Side-chain preferences of a minibinder against phytoene synthase

A tryptophan, the first of an adjacent pair, presented its broad ring from a helix of phytoene synthase from Novosphingobium. It lay within the site occupied by a 68-residue minibinder, among aliphatic side chains, arginines and glutamates. All structures and all effects on binding described here were computed rather than measured.

Target sequence: MGRAPACGAFDTGRHREGGTVSDTDGLLEGLPVLQRLALSYAPARAAPTTLALLALDVRLAAIVRSASEPMLAQIRLAWWREQLSKDWPEQPAGEPLLQILQDWEGGSQPLVGLINGWEEMTGEAPLASSALEALADARAKAFVALADQFGTAADREPALRLGQNWALADIAAHLSHPEERRVASQLARARDWRVTPMSRNMRPLAILHGLAARATRRGENLHELSPSAMFTVLRLGFFGR

Starting binder: DDDDRDRYWDRDAGSPAARRRRRMARLYPRFRAGELDSAEDEEARRALFAWLSGADADDDDEDARWQY

In silico complex, binder last:
């Protein structure tokens, strides 16, 4: 499958970011449709750091997707852990995702926990519920770290809860093993899906959460959203607060 | 002889993707040991870097845990 340009490029955050424009476009095109939609609602200030987080998350998912040999996935995750633990000058040049991550102030260390969460996906099937929860927690904590980039302490608690909620629904939608899907779905349904307002810089998470809440309430797959679901989320993004 | 062993494994490997994964897995320890530092090794270093980072993880897998 080639990486052909998507029809209807979105208009948010198209600023030069110190790397090449083609590298940024490639990372953007690699995002799932829902993540791209959600990112398009980020204010320009928030778009580069949010793209970097979402692109890293997608890259780590790709590494574990091919985990027919779990040891090989673990080698690649260890490589990422090593790179994210370094200061920017010590990281390898020429990796476009690491270059975009340089938009994160204070370095990449707060993202190391995301690697640890994805490593839980290299276990033997069926994965335990604790592994699914560990990944959801790690993904949510990455959104807490994103909130810290914007300096809004009030966003930390809602980022954690809404992030955990979204992550469980997203995990349920991506897992191929039926028992793992059933467990992830049960975990998502048990969550507290009440909306807590966050600053506008966190709109992408709010949108992802709203989509996930709707899919979970309706027993639907998050990746197979109808046009009406997308319209509802757009209303929430503009008018639903 | 590492060259003979590598040719044997490649000849008997399954899909092209599986052979590539095995090649990368054999290259990684050599890279960590500083054995891929020559100019002749640039292609191997580039390929290994792309594989380690996950930029090159496009193959379909019947046992894929995570589906897109």

In the starting model, the binder's second and third helices lay against the target surface around this tryptophan, W79, while its C-terminal loop reached target R65, W118, H174 and S176. Each mutant was built on, and compared with, the best design so far, termed the incumbent.

1. L52→F replaced a leucine in the binder's third helix that rested against target W79. The mutant was a poorer predicted binder and was set aside. It could not be placed on the target with confidence, so its contacts were unknown; the larger, stiffer ring may have fitted badly in the space that leucine filled.

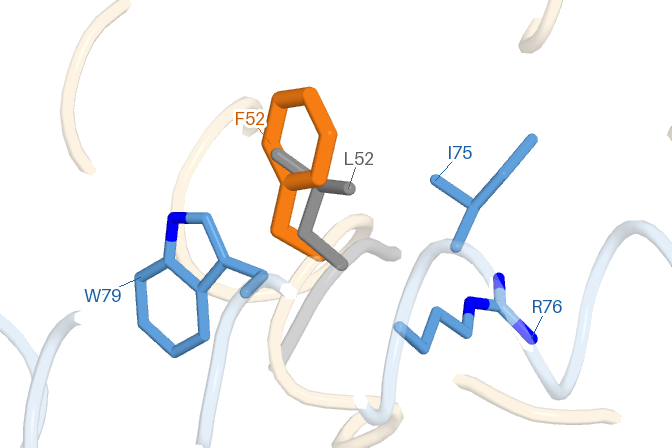
Binder L52→F, with the old side chain in gray, the new one in orange, and target I75, R76 and W79 in blue. Each close-up shows one of several predicted models, with close polar atoms joined by dashes; the text counts only contacts that most of the models share.

2. L52→D put a short, charged side chain in place of the same leucine beside target W79. Predicted affinity was far lower. Again no reliable binding arrangement emerged, but burying a carboxylate against an indole ring would probably be costly. Taken together, the two substitutions suggested that both shape and hydrophobicity mattered here.

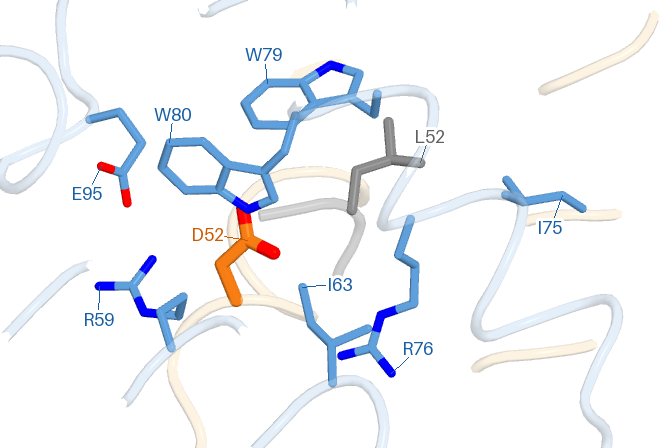
The L52→D mutant laid onto the earlier design's pose, with target residues including R76, W79 and W80.

3. A55→S added a hydroxyl to a binder loop residue that only grazed target R59. The mutant came out level in the prediction, and the starting design remained the incumbent. Serine brushed target R59 and E95, apparently too lightly for its hydroxyl to matter.

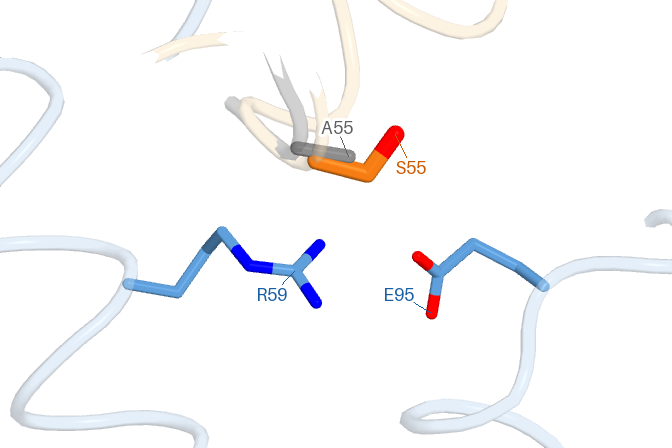
Binder A55→S beside target R59 and E95.

4. E62→P altered a position in the binder's C-terminal loop where glutamate had no lasting contact with the target. The mutation was predicted to boost binding greatly, and this mutant became the incumbent. Proline made no lasting contact either. Elsewhere, binder S53 now hydrogen-bonded to target R59 through its side chain instead of its backbone and no longer rested on target E95, while binder A55 settled against R59. These small shifts hardly explained the gain. Proline may have restricted the loop to a suitable shape, or removing a charge may have eased repulsion in this acidic stretch.

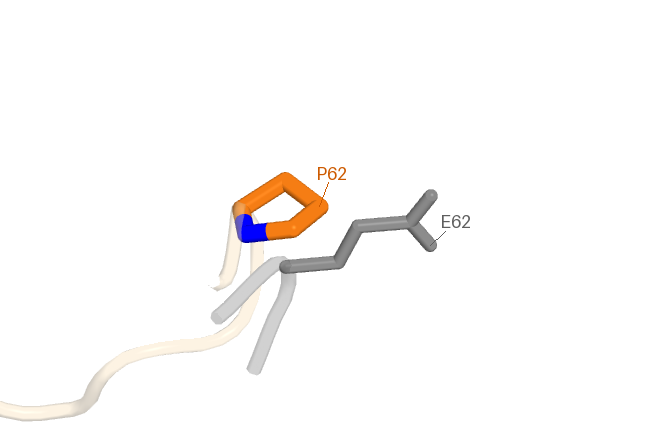
Binder E62→P, with no target residue close enough to be drawn.

5. A17→N introduced an amide into the binder's second helix, at an alanine with no persistent target contact. This mutant came out behind in the prediction. Asparagine found no partner, and binder A55 lost its packing against target R59. The contacts offered little explanation, although asparagine's lower helix propensity may have contributed.

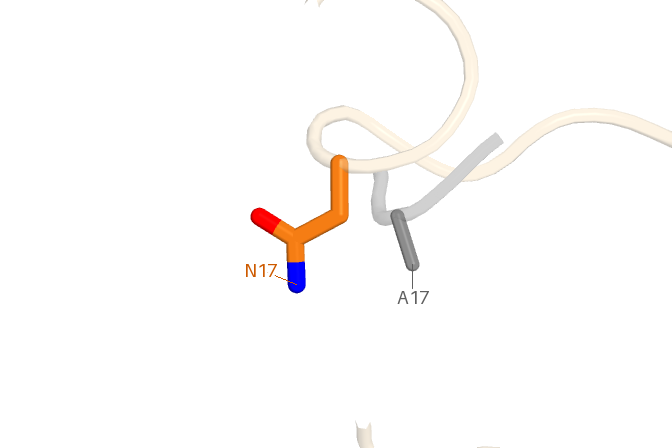
Binder A17→N, with no target residue within drawing range.

6. R65→H shortened the binder's own R65, a loop residue that lay against target A67, M121 and L127 and hydrogen-bonded to the backbone of M121 and G123. By the model, the mutant was far less likely to bind. Histidine kept the bonds to target G123 and S176 and added one to E180, but lost M121 and the main-chain pairing with target R65. Arginine's reach and multiple hydrogen-bond donors probably suited these backbone carbonyls better than a compact ring did.

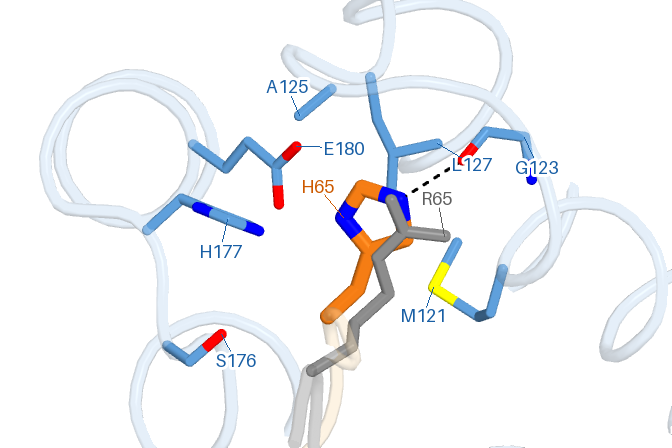
Binder R65→H among target M121, G123, L127, S176 and E180.

7. R21→Y exchanged an arginine in the binder's second helix that leaned on target E69 and formed a salt bridge with it. Predicted affinity was lower. Tyrosine lay against target L72 instead and formed no hydrogen bond, suggesting that a bulky ring served less well here than a flexible side chain able to reach polar partners.

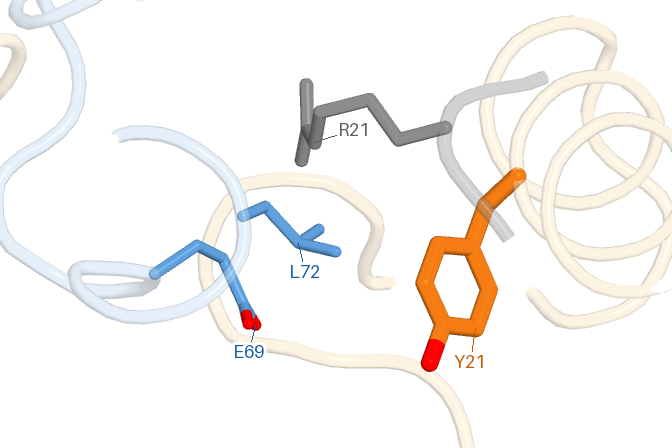
Binder R21→Y with target E69 and L72.

8. S53→W greatly enlarged a third-helix serine that hydrogen-bonded to target R59 and sat against W79 and W80. Predicted binding was essentially unchanged, so serine stayed. The tryptophan retained both aromatic neighbours and also reached target Q83, P92, E95 and L98. Its wider footprint may have been offset by losses nearby, since binder F49 no longer rested on target P92.

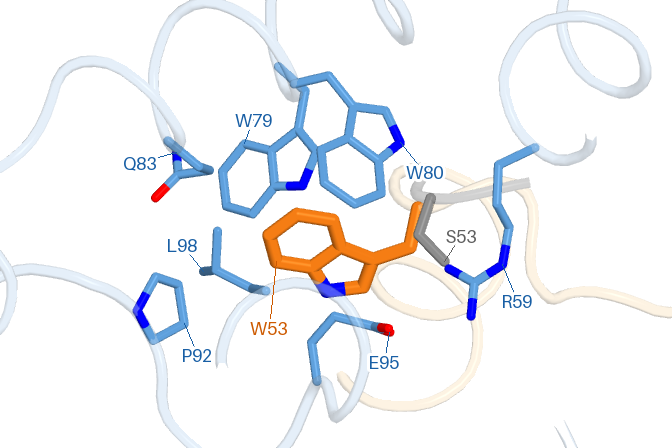
Binder S53→W amid target R59, W79, W80, Q83, P92, E95 and L98.

9. D63→V made a hydrophobic residue of a binder loop aspartate that only skimmed target A67 and S176. The result was a far poorer predicted binder. Valine still skimmed S176, while contacts shifted elsewhere, including loss of the salt bridge between binder R21 and target E69. Local contacts did not account for so large an effect; a branched side chain may have disfavoured the loop's bound shape.

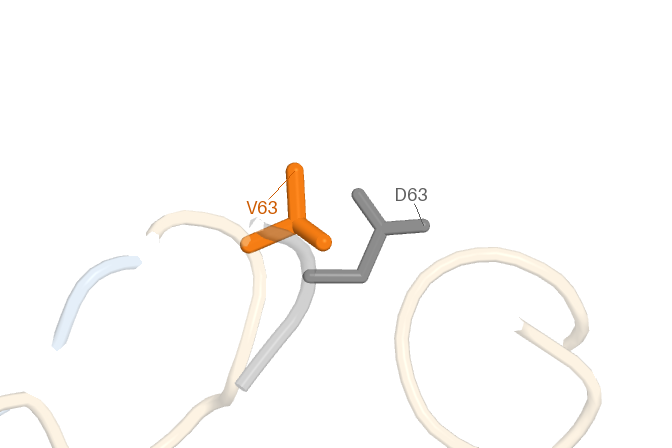
Binder D63→V, with no target residue near enough to appear.

10. Y68→V removed the ring from the binder's last residue, which lay against target R65. The mutation was predicted to diminish binding. Valine still touched that arginine, but presumably could not replace the flat aromatic face that tyrosine can offer a guanidinium group.

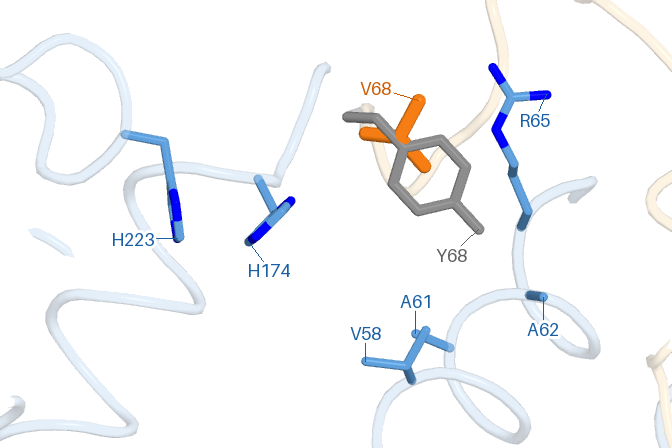
Binder Y68→V near target A61, A62, R65 and H174.

11. Y68→D placed a negative charge where the same tyrosine met target R65. The mutant came out behind the incumbent in the prediction. Aspartate did form a salt bridge with that arginine, but the backbone of binder D59 lost its hydrogen bond to it. Both substitutions at position 68 were consistent with a preference for an aromatic ring.

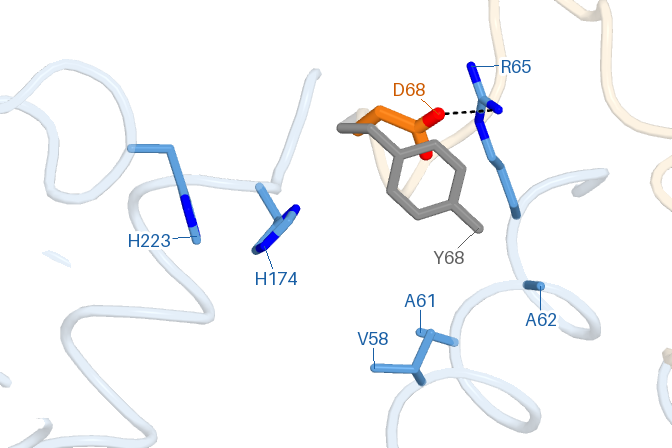
Binder Y68→D near target A61, A62, R65 and H174.

12. R21→Q substituted a neutral amide for the second-helix arginine paired with target E69. Predicted affinity was higher, and the mutant, which also carried E62→P, became the incumbent. Glutamine rested on target L72, as tyrosine had, but also hydrogen-bonded to target R76 and the backbone of S66. Binder Y8 meanwhile gained contacts with target A125, S176 and H177. An amide both donates and accepts hydrogen bonds, which probably suited a position between a backbone carbonyl and an arginine and made the salt bridge dispensable.

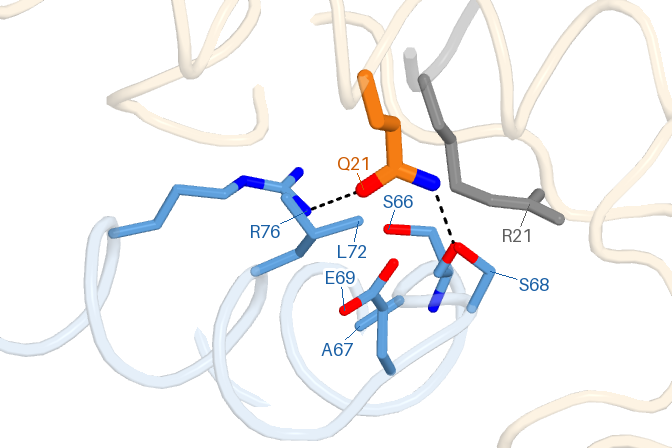
Binder R21→Q with target S66, E69, L72 and R76.

13. F49→L trimmed a third-helix phenylalanine lodged against target W79 and P92. The mutant was about as likely to bind, by the model, and was not retained. Leucine reached the same partners, suggesting that hydrophobic bulk sufficed here without aromaticity.

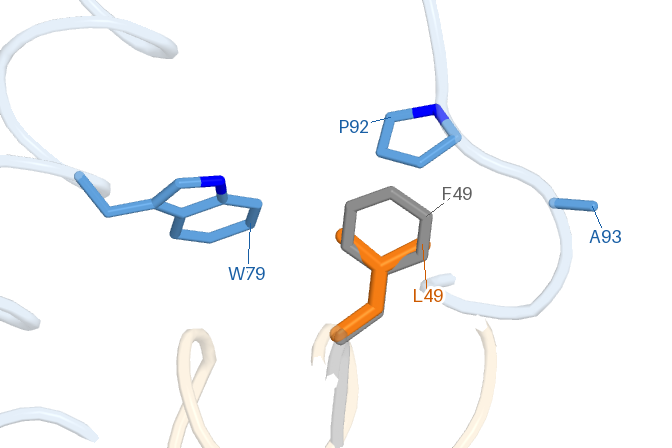
Binder F49→L beside target W79, P92 and A93.

14. D4→Y replaced an aspartate in the binder's first helix that hydrogen-bonded to target H177. Predicted affinity scarcely moved, and the incumbent stood. Tyrosine made no stable contact, so the lost bond had probably contributed little.

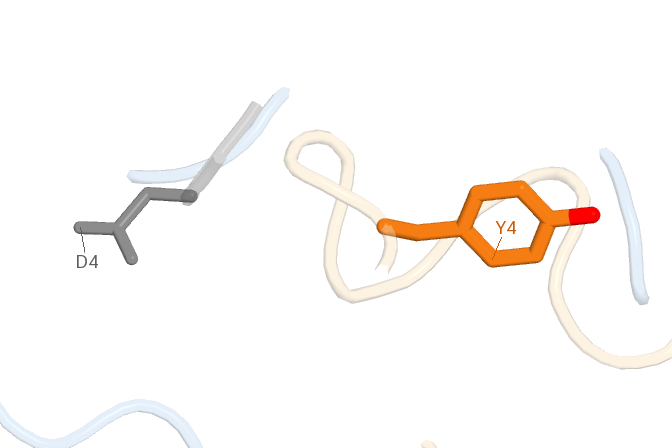
Binder D4→Y, with the old binder laid onto the new pose and no target residue close enough to be drawn.

15. D59→E lengthened a binder loop residue whose backbone hydrogen-bonded to target R65. The mutant drew level in the prediction and was not kept. Glutamate only brushed that arginine, but neighbouring binder D60 formed a salt bridge with it, perhaps compensating for the loss.

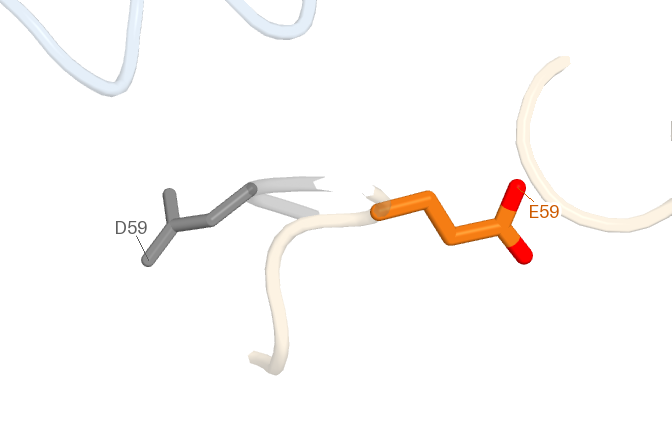
Binder D59→E, with the old binder laid onto the new pose and no target residue within drawing range.

16. D12→N neutralised a binder loop aspartate in marginal contact with target S68. It was neither a better nor a poorer predicted binder, and aspartate stayed. Asparagine remained just as marginal, while binder Y8 lost its hydrogen bonds to target S176 and H177, which suggested that those bonds were not essential.

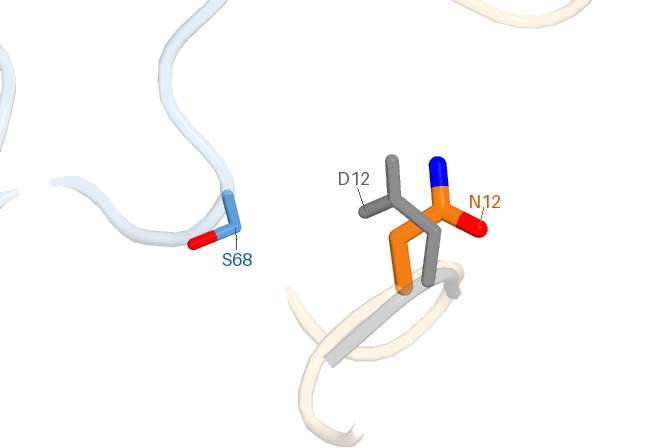
Binder D12→N next to target S68.

17. D4→T put a small, branched residue in place of the first-helix aspartate bonded to target H177. Predicted binding held steady, leaving the incumbent in place. Like tyrosine, threonine had no regular target partner, supporting the inference that this position mattered little.

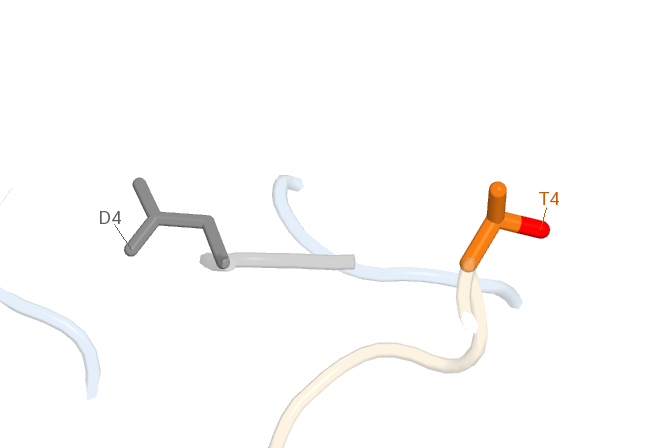
Binder D4→T, with the old binder laid onto the new pose and no target residue near enough to appear.

18. A55→V enlarged the binder loop alanine, which now lightly touched target R59 and E95. Predicted affinity was about the same, and the mutation was not adopted. Valine sat more fully against R59, but the added packing seemed to count for as little as serine's hydroxyl had.

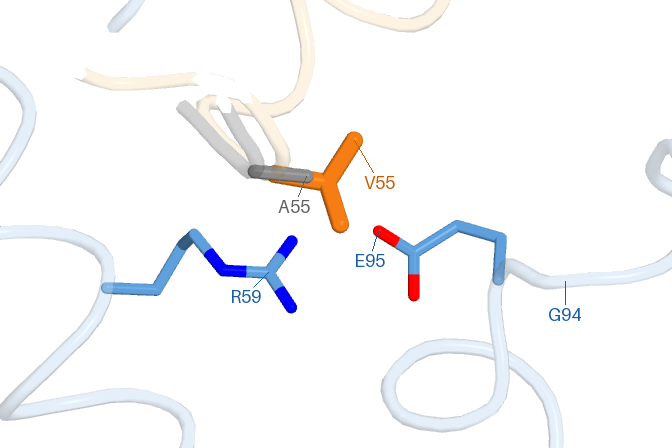
Binder A55→V with target R59, G94 and E95.

The best design overall carried R21→Q/E62→P. It was a far better predicted binder than the starting design, and its interface was modelled with confidence.

Final binder: DDDDRDRYWDRDAGSPAARRQRRMARLYPRFRAGELDSAEDEEARRALFAWLSGADADDDDPDARWQY

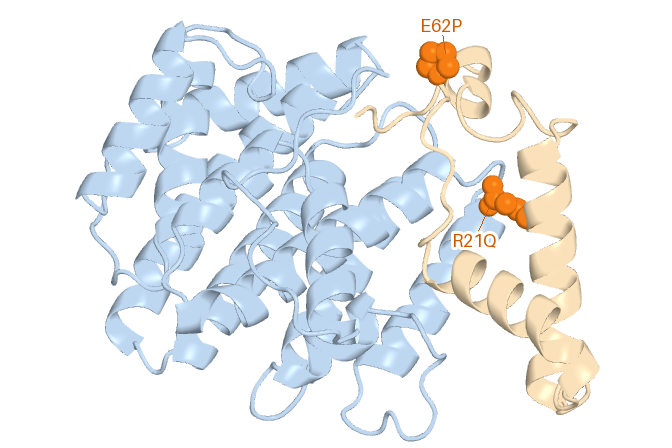
The final complex, with the target in pale blue, the binder in pale orange and the side chains of R21→Q/E62→P as orange spheres.

Against this target, the predictions favoured hydrophobic helical packing around W79, with leucine at binder position 52 and either phenylalanine or leucine at 49. They preferred glutamine at binder position 21, between target S66 and R76; arginine at 65, reaching the backbone of target M121 and G123; and tyrosine at 68, against target R65. Binder W9, Y28, W51 and W66 supplied further aromatic packing, and binder R32 paired with target E82, although none of these was varied. The C-terminal loop fared best with proline at 62 and aspartate at 63, probably for conformational reasons, since neither made much contact.

The predictions disfavoured phenylalanine or aspartate at binder position 52, histidine at 65, valine at 63, tyrosine at 21, asparagine at 17 and loss of the ring at 68. Positions 4, 12, 53, 55 and 59 tolerated the substitutions tried, but extra packing at 53 or 55 brought no predicted benefit. What the predictions appeared to reward was a suitably shaped loop and side chains matched to their partners in size and hydrogen bonding.